# Reviewing a helical minibinder against Coprobacter ribonuclease P protein

The target was the protein component of ribonuclease P from Coprobacter, part of the enzyme that trims precursor tRNAs.

Target sequence: MANFKLTQAERLCGKKRIDALFTSGNSFIVYPYRIVYRSASDTDNVPVSMFVSIPKKRFKRAVKRNLIRRRIKEAYRKNKHILTDTLQSQETALDMAILYLDREILDYQTLEKKLKDLLQKLKEKVCKESCEKNLPKPNDS

The site spanned helix and strand surfaces, with nonpolar Ile18, Phe22, Val36, Phe51 and Leu99 among charged residues such as Lys15, Asp19, Arg34 and Lys56. The binder, 63 residues long, met it with two helices and began as the current lead.

Starting binder: NELMELIIFMIFILIRMIEKLIDAIEDGDKKEAKRSYEMTETFYYVLEDPIEEELEAQAAEAQ

Here is the predicted structure of the unmutated complex.
Amino acid sequence: MANFKLTQAERLCGKKRIDALFTSGNSFIVYPYRIVYRSASDTDNVPVSMFVSIPKKRFKRAVKRNLIRRRIKEAYRKNKHILTDTLQSQETALDMAILYLDREILDYQTLEKKLKDLLQKLKEKVCKESCEKNLPKPNDS
Amino acid sequence: NELMELIIFMIFILIRMIEKLIDAIEDGDKKEAKRSYEMTETFYYVLEDPIEEELEAQAAEAQ
């Protein structure tokens, strides 16, 4: 299975991207998630760069934090097309961070359902921003 | 070192977020003040874990 790793070079680029994300980004809640997002340059050749944060103050055991993080990442992998298809068709990219808000480990079905709702709402916000800059492309699907 | 860089990075960002919050309050922009406060709170939670992990590592080395 693929592992999530950061190199020193990614960490330096990550600092500037994290700075921009939180100082200039937007946020909303679809419980149990708070999301922070920001339009990004597409220099990374990926439509979405993201991370998931599980507060250590609410989940002191790393085993529990890793379980929740893995569930959220799996739900994202299964459903990311809801957002990424739109980003790719509009040739835009997004940076985002997902913060888990619940004090309990929610079951996978609930995590996935709410993540799908989150991605749909984010898609709507991204489309609205793109329409303000450009008209929708009249292309065949 | 890594702890120093992390703390400096976070302090710098927090200062800028607080300045944006103060500006929004002074301007009477309630929507931006709410946005700025929520972003500051989120940033605090997001970076909490790396700070605690680095502090624990340094405390263990001092033992």

All structures were computed models, and every binding outcome was a prediction from them, not a measurement. Swaps always refer to binder residues.

## 1. Position 20

The first round put threonine in place of Lys20, which hydrogen-bonded from helix 1 to the backbone of target Thr23. Introducing it was predicted to leave binding intact, so the lead stayed. The shorter threonine made no lasting contact, suggesting that the hydrogen bond contributed little.

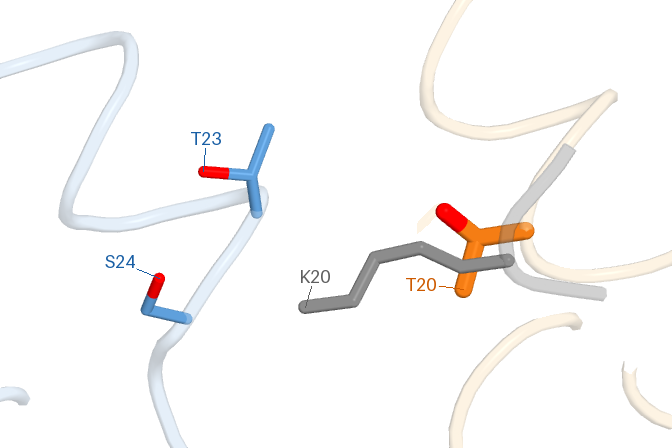
Threonine in place of Lys20 near target Thr23 and Ser24, with the old side chain gray, the new one orange and target residues blue. Dashes in these pictures mark polar contacts in a single prediction; the text follows the consensus of the predictions, so the two can differ.

## 2. Positions 16 and 46

Asparagine went in place of Arg16, a salt-bridge partner of target Asp19, and methionine in place of Val46, which rested on target Phe22 and Phe51 from helix 2. Predicted binding stayed put, as did the lead.

Asn16 lost the bridge. In a shifted pose, Met46 kept both aromatic partners, reached target Leu12 and formed a backbone hydrogen bond with target Ser53. Either both swaps were mild or they offset each other.

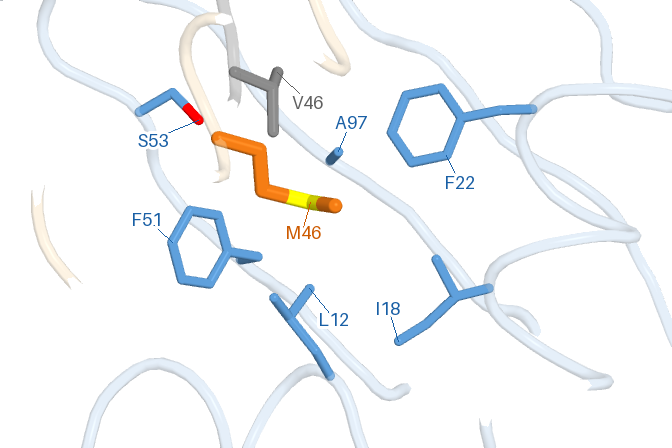
Methionine in place of Val46, with target Leu12, Phe22, Phe51 and Ser53.

## 3. Positions 41 and 49

This round tried arginine in place of Glu41, which had no stable partner, and serine in place of Asp49, which hydrogen-bonded to the backbone of target Lys56. In the model, the pair made the binder no more or less sticky, and neither was kept.

Arg41 found no partner either, while Ser49 hydrogen-bonded to target Ser53 as the pose moved. One polar contact apparently substituted for another.

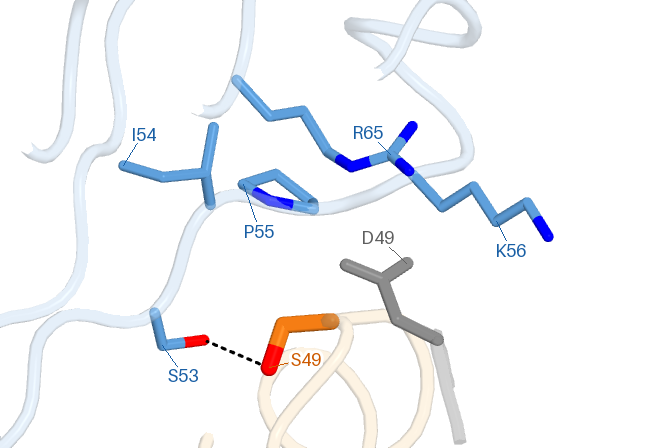
Serine in place of Asp49, with target Ser53, Lys56 and Arg65.

## 4. Positions 9 and 20

Arginine went in place of Phe9, which lay against target Lys15, and glutamate in place of Lys20, the partner of target Thr23. Together they yielded a looser predicted binder and were dropped.

The complex could not be modeled reliably, leaving no contacts to interpret. A positive charge beside target Lys15 was a plausible cause, though Glu20 could not be cleared.

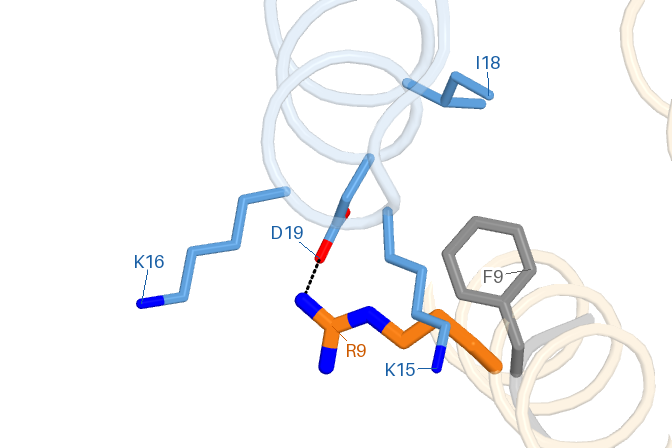
Arginine in place of Phe9, with target Lys15, Lys16, Ile18 and Asp19.

## 5. Positions 38 and 52

Tyrosine went in place of Glu38 and threonine in place of Glu52, which formed salt bridges with target Arg34 and Lys56, respectively. The binder was expected to bind just as tightly, and the lead held.

Tyr38 leaned on target Arg34, and Thr52 touched and hydrogen-bonded to target Lys56. New bridges, from binder Glu41 to target Arg34 and binder Asp49 to target Arg69, may have compensated.

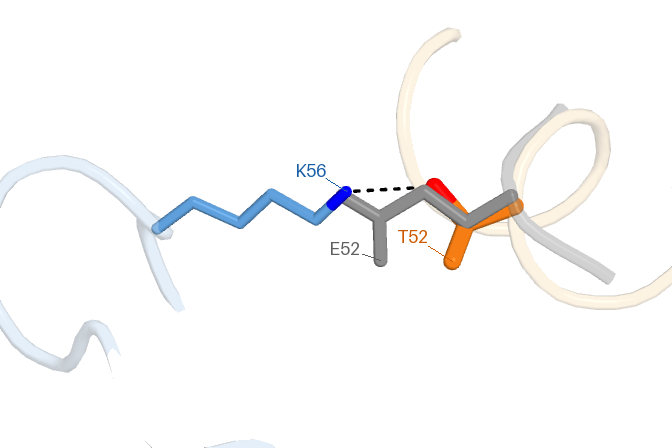
Threonine in place of Glu52 beside target Lys56, with the old binder laid onto the new pose.

## 6. Positions 16 and 42

Asparagine in place of Arg16, the partner of target Asp19, was paired with tryptophan in place of Thr42. That threonine nestled among target Phe22, Arg34, Val36 and Leu99 and hydrogen-bonded to the arginine. Introducing the pair lowered predicted binding, so it was discarded.

No dependable pose emerged. Since round 2 had tolerated Asn16, suspicion fell on tryptophan, probably too bulky for such an enclosed position.

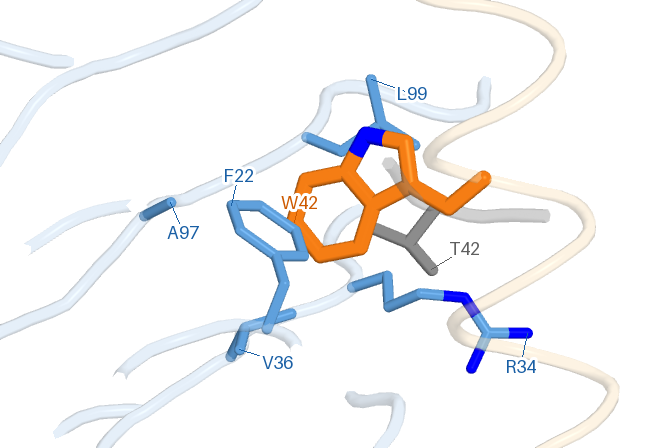
Tryptophan in place of Thr42, laid onto the earlier design's pose, with target Phe22, Arg34, Val36 and Leu99.

## 7. Positions 43 and 52

Tyrosine went in place of Phe43, which touched target Phe22, and valine in place of Glu52, the salt-bridge partner of target Lys56. Predicted binding held level, and the lead was unchanged.

Tyr43 preserved the aromatic contact. Val52 lost touch with the target, though binder Glu53 picked up target Arg69. The bridge to target Lys56 again looked replaceable.

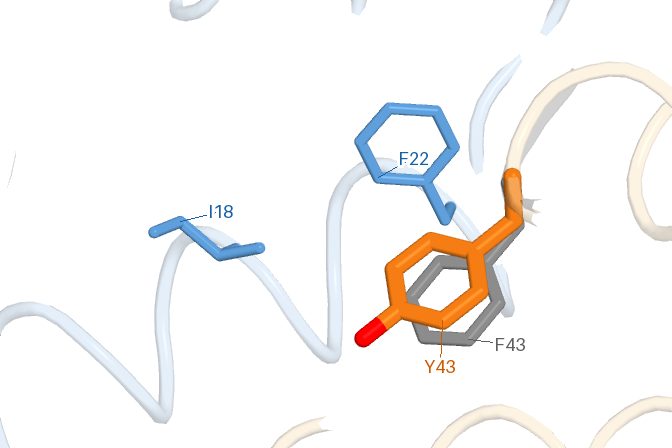
Tyrosine in place of Phe43, with target Ile18 and Phe22.

## 8. Positions 5 and 6

Serine went in place of Glu5, which paired with target Lys15, and isoleucine in place of Leu6, which had no regular contact. The swaps left the modeled binder about as sticky as before and were not retained.

Both new residues only grazed target Lys15, suggesting that this salt bridge was also dispensable.

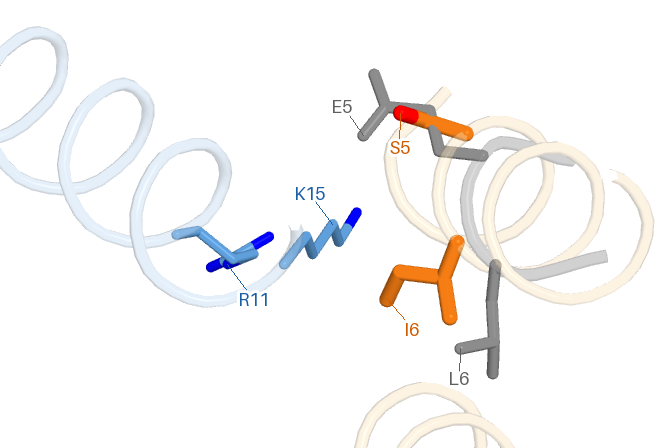
Serine in place of Glu5 and isoleucine in place of Leu6, with target Arg11 and Lys15.

## 9. Position 13

The single swap was leucine in place of Ile13, which sat against target Asp19 from helix 1. It yielded a tighter predicted binder, which became the current lead.

Leu13 kept that contact and added target Ile18. Leucine branches farther from the backbone than isoleucine, which probably let it reach this nonpolar neighbor, and it generally suits helices better.

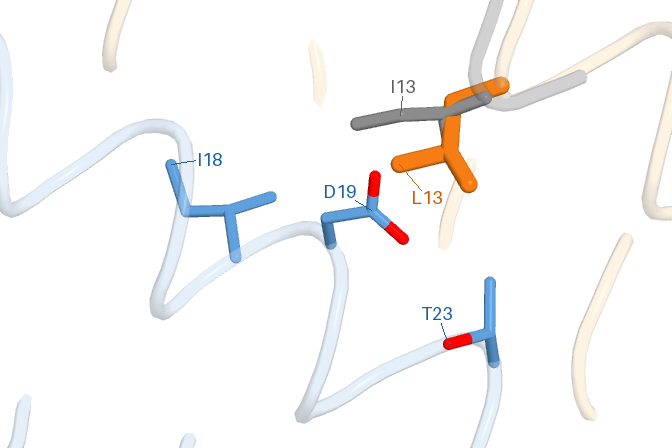
Leucine in place of Ile13, with target Ile18, Asp19 and Thr23.

## 10. Positions 3 and 38

Arginine went in place of Leu3, which had no steady target partner, and isoleucine in place of Glu38, which both lay against target Arg34 and paired with its charge. The binder was expected to bind much more tightly, and both swaps entered the current lead.

Arg3 stayed clear of the target, while Ile38 kept the packing without the bridge. Farther along helix 2, Tyr45 gained a hydrogen bond to target Lys57, Glu48 one to the backbone of target Lys56, and Asp49 a bridge to target Arg69. The helix may have seated better, but neither swap could be credited alone.

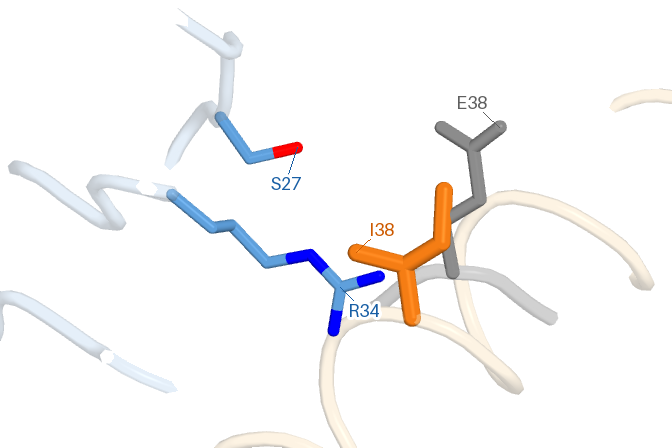
Isoleucine in place of Glu38, with target Ser27 and Arg34.

## 11. Positions 43 and 50

Leucine went in place of Phe43, the neighbor of target Phe22, and valine in place of Pro50, which made no consistent contact. Introducing them raised predicted binding, and the variant became the current lead.

Leu43 still met target Phe22, and Val50 brushed target Arg11 and Phe51. On helix 1, Glu5, Leu6 and Phe9 gained contacts with target Lys15, Ile18 and Asp19, respectively. Removing a proline may have relaxed helix 2, or the smaller leucine may have allowed a closer fit.

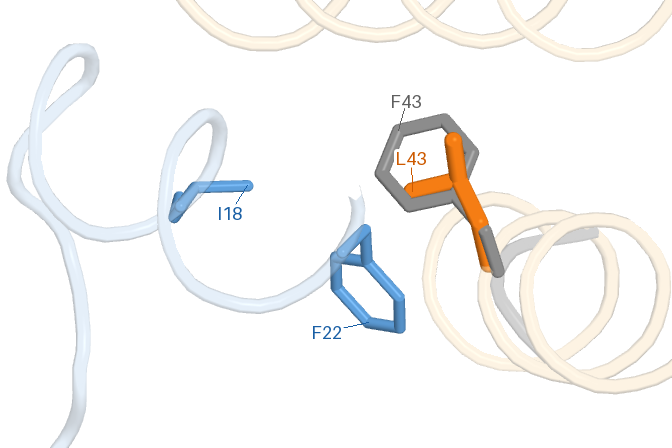
Leucine in place of Phe43, with target Ile18 and Phe22.

## 12. Position 38

This round tested glutamine in place of Ile38, which lay along target Arg34. Predicted binding went down, so isoleucine stayed.

Gln38 still touched the arginine and added a hydrogen bond to target Ser27, so lost contacts did not explain the drop. A compact nonpolar group may better suit arginine's hydrocarbon stem, consistent with round 10 and with the lack of gain when the larger tyrosine was tried.

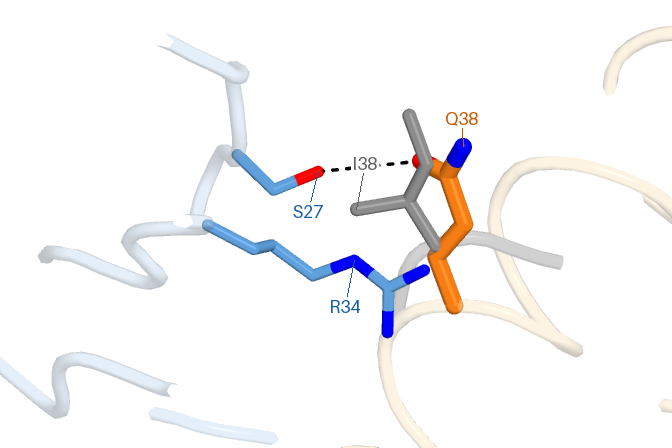
Glutamine in place of Ile38, with target Ser27 and Arg34.

## 13. Positions 9 and 46

Lysine went in place of Phe9, which covered target Lys15 and Asp19, and alanine in place of Val46, which met target Phe22 and Phe51. In the model, these made the binder less sticky, and the lead stood.

Lys9 touched target Lys15 and Ile18 and hydrogen-bonded to the former's backbone, while Ala46 reached only target Phe51. Reduced nonpolar coverage at either position could have been responsible.

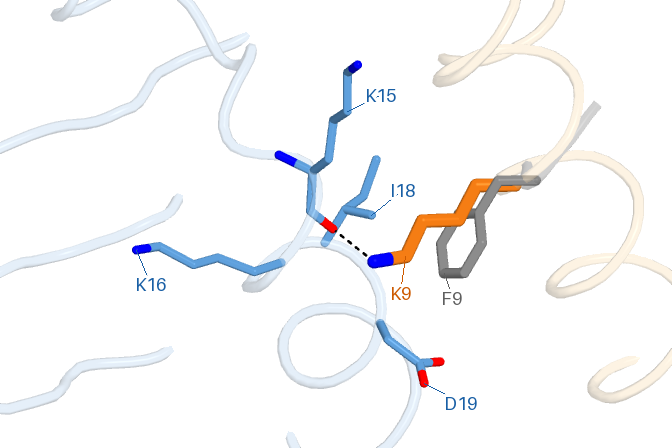
Lysine in place of Phe9, with target Lys15, Lys16, Ile18 and Asp19.

## 14. Position 41

Serine went in place of Glu41, which in the current lead formed a salt bridge with target Arg34. This yielded a binder predicted to match the lead, and glutamate stayed. Ser41 hydrogen-bonded to the same arginine, so a negative charge seemed unnecessary here.

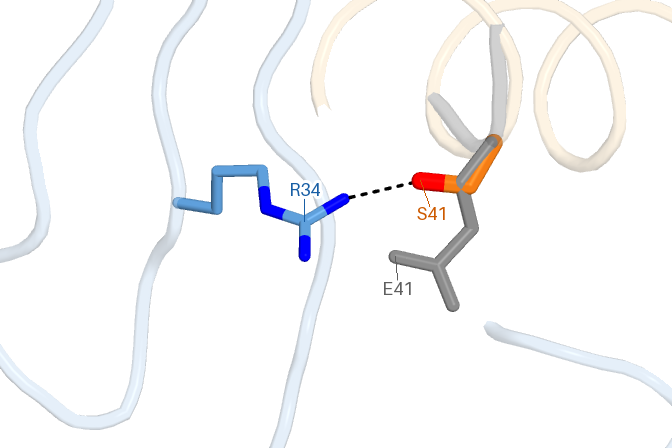
Serine in place of Glu41, beside target Arg34.

## 15. Positions 9 and 41

Asparagine went in place of Phe9, which lay over target Lys15 and Asp19, and phenylalanine in place of Glu41, the partner of target Arg34. The binder was expected to bind less tightly, and neither swap was kept.

Asn9 touched only target Lys15, and Phe41 traded the bridge for contact with target Leu99. Binder Glu5 and Leu6 lost their contacts, and binder Thr42 its hydrogen bond. Every polar replacement for Phe9 had accompanied a predicted decline, suggesting that its ring mattered, although none was tested alone.

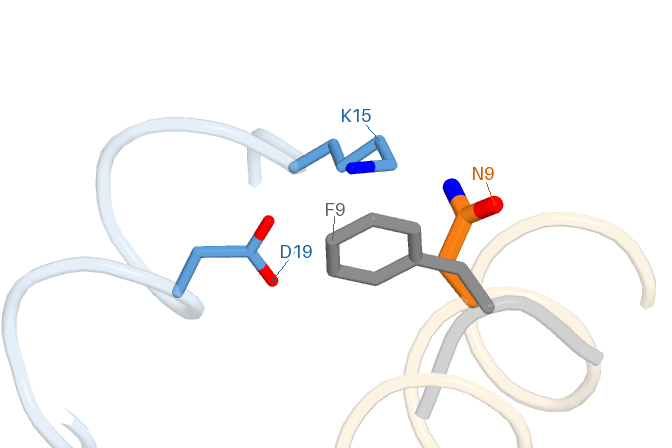
Asparagine in place of Phe9, with target Lys15 and Asp19.

## 16. Position 53

The swap was lysine in place of Glu53, which formed a salt bridge with target Arg11. Introducing it left predicted binding intact, and the lead remained. Lys53 had no lasting partner, but binder Glu2 took over the bridge, perhaps cushioning the charge reversal.

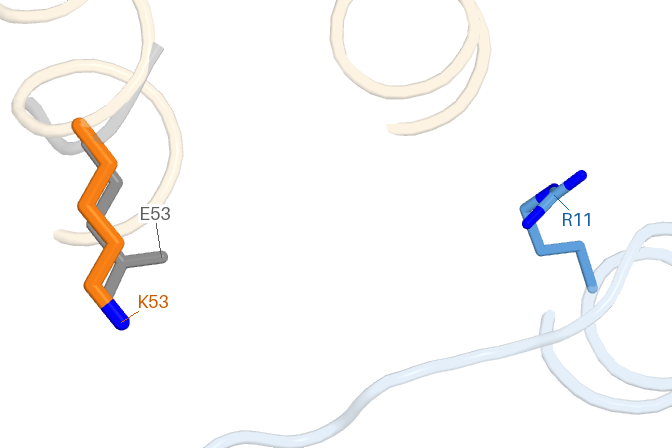
Lysine in place of Glu53, near target Arg11.

## 17. Position 50

Leucine went in place of Val50, which lightly touched target Arg11 and Phe51. Predicted binding stayed put, and valine was retained.

Leu50 made no steady contact, and binder Val46 lost target Phe22. Valine's glancing contacts therefore seemed an unlikely source of the gain in round 11.

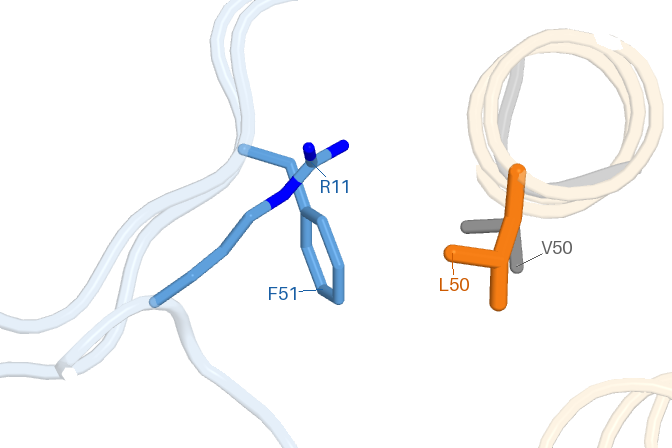
Leucine in place of Val50, with target Arg11 and Phe51.

## What the predictions favored

The best design came from round 11 and carried Arg3, Leu13, Ile38, Leu43 and Val50. It was predicted to bind far better than the start, with a confidently modeled interface.

Final binder: NERMELIIFMIFLLIRMIEKLIDAIEDGDKKEAKRSYIMTETLYYVLEDVIEEELEAQAAEAQ

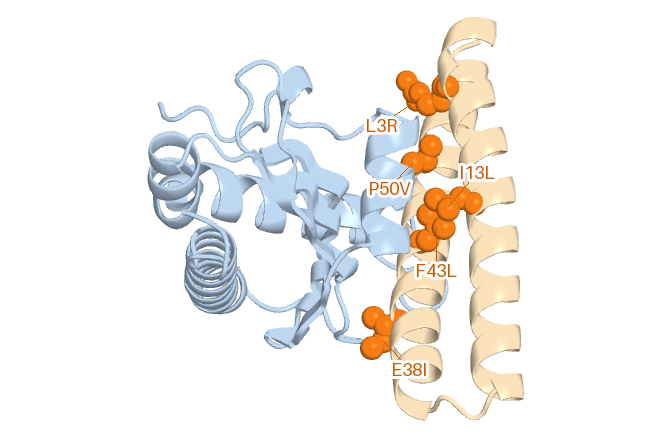
The final complex, with the target pale blue, the binder pale orange and side chains that differ from the start as orange spheres.

The predictions favored nonpolar side chains of well-matched shape. On helix 1, that meant phenylalanine at 9 over target Lys15 and Asp19, and leucine at 13 joining Leu6 and Met10 against target Ile18. Binder Met17, Thr42, Leu43 and Val46 surrounded target Phe22, with a small residue preferred at 42 and valine or methionine tolerated at 46. Isoleucine suited position 38, against target Arg34. Binder Met39 and Tyr45 extended the interface over target Val36 and Leu99 but were never varied.

Individual polar contacts from binder positions 5, 16, 20, 41, 49, 52 and 53 appeared replaceable. The models argued against glutamine at 38 and, on evidence from paired swaps only, against polar residues at 9, tryptophan at 42, and possibly alanine at 46, phenylalanine at 41 and proline at 50.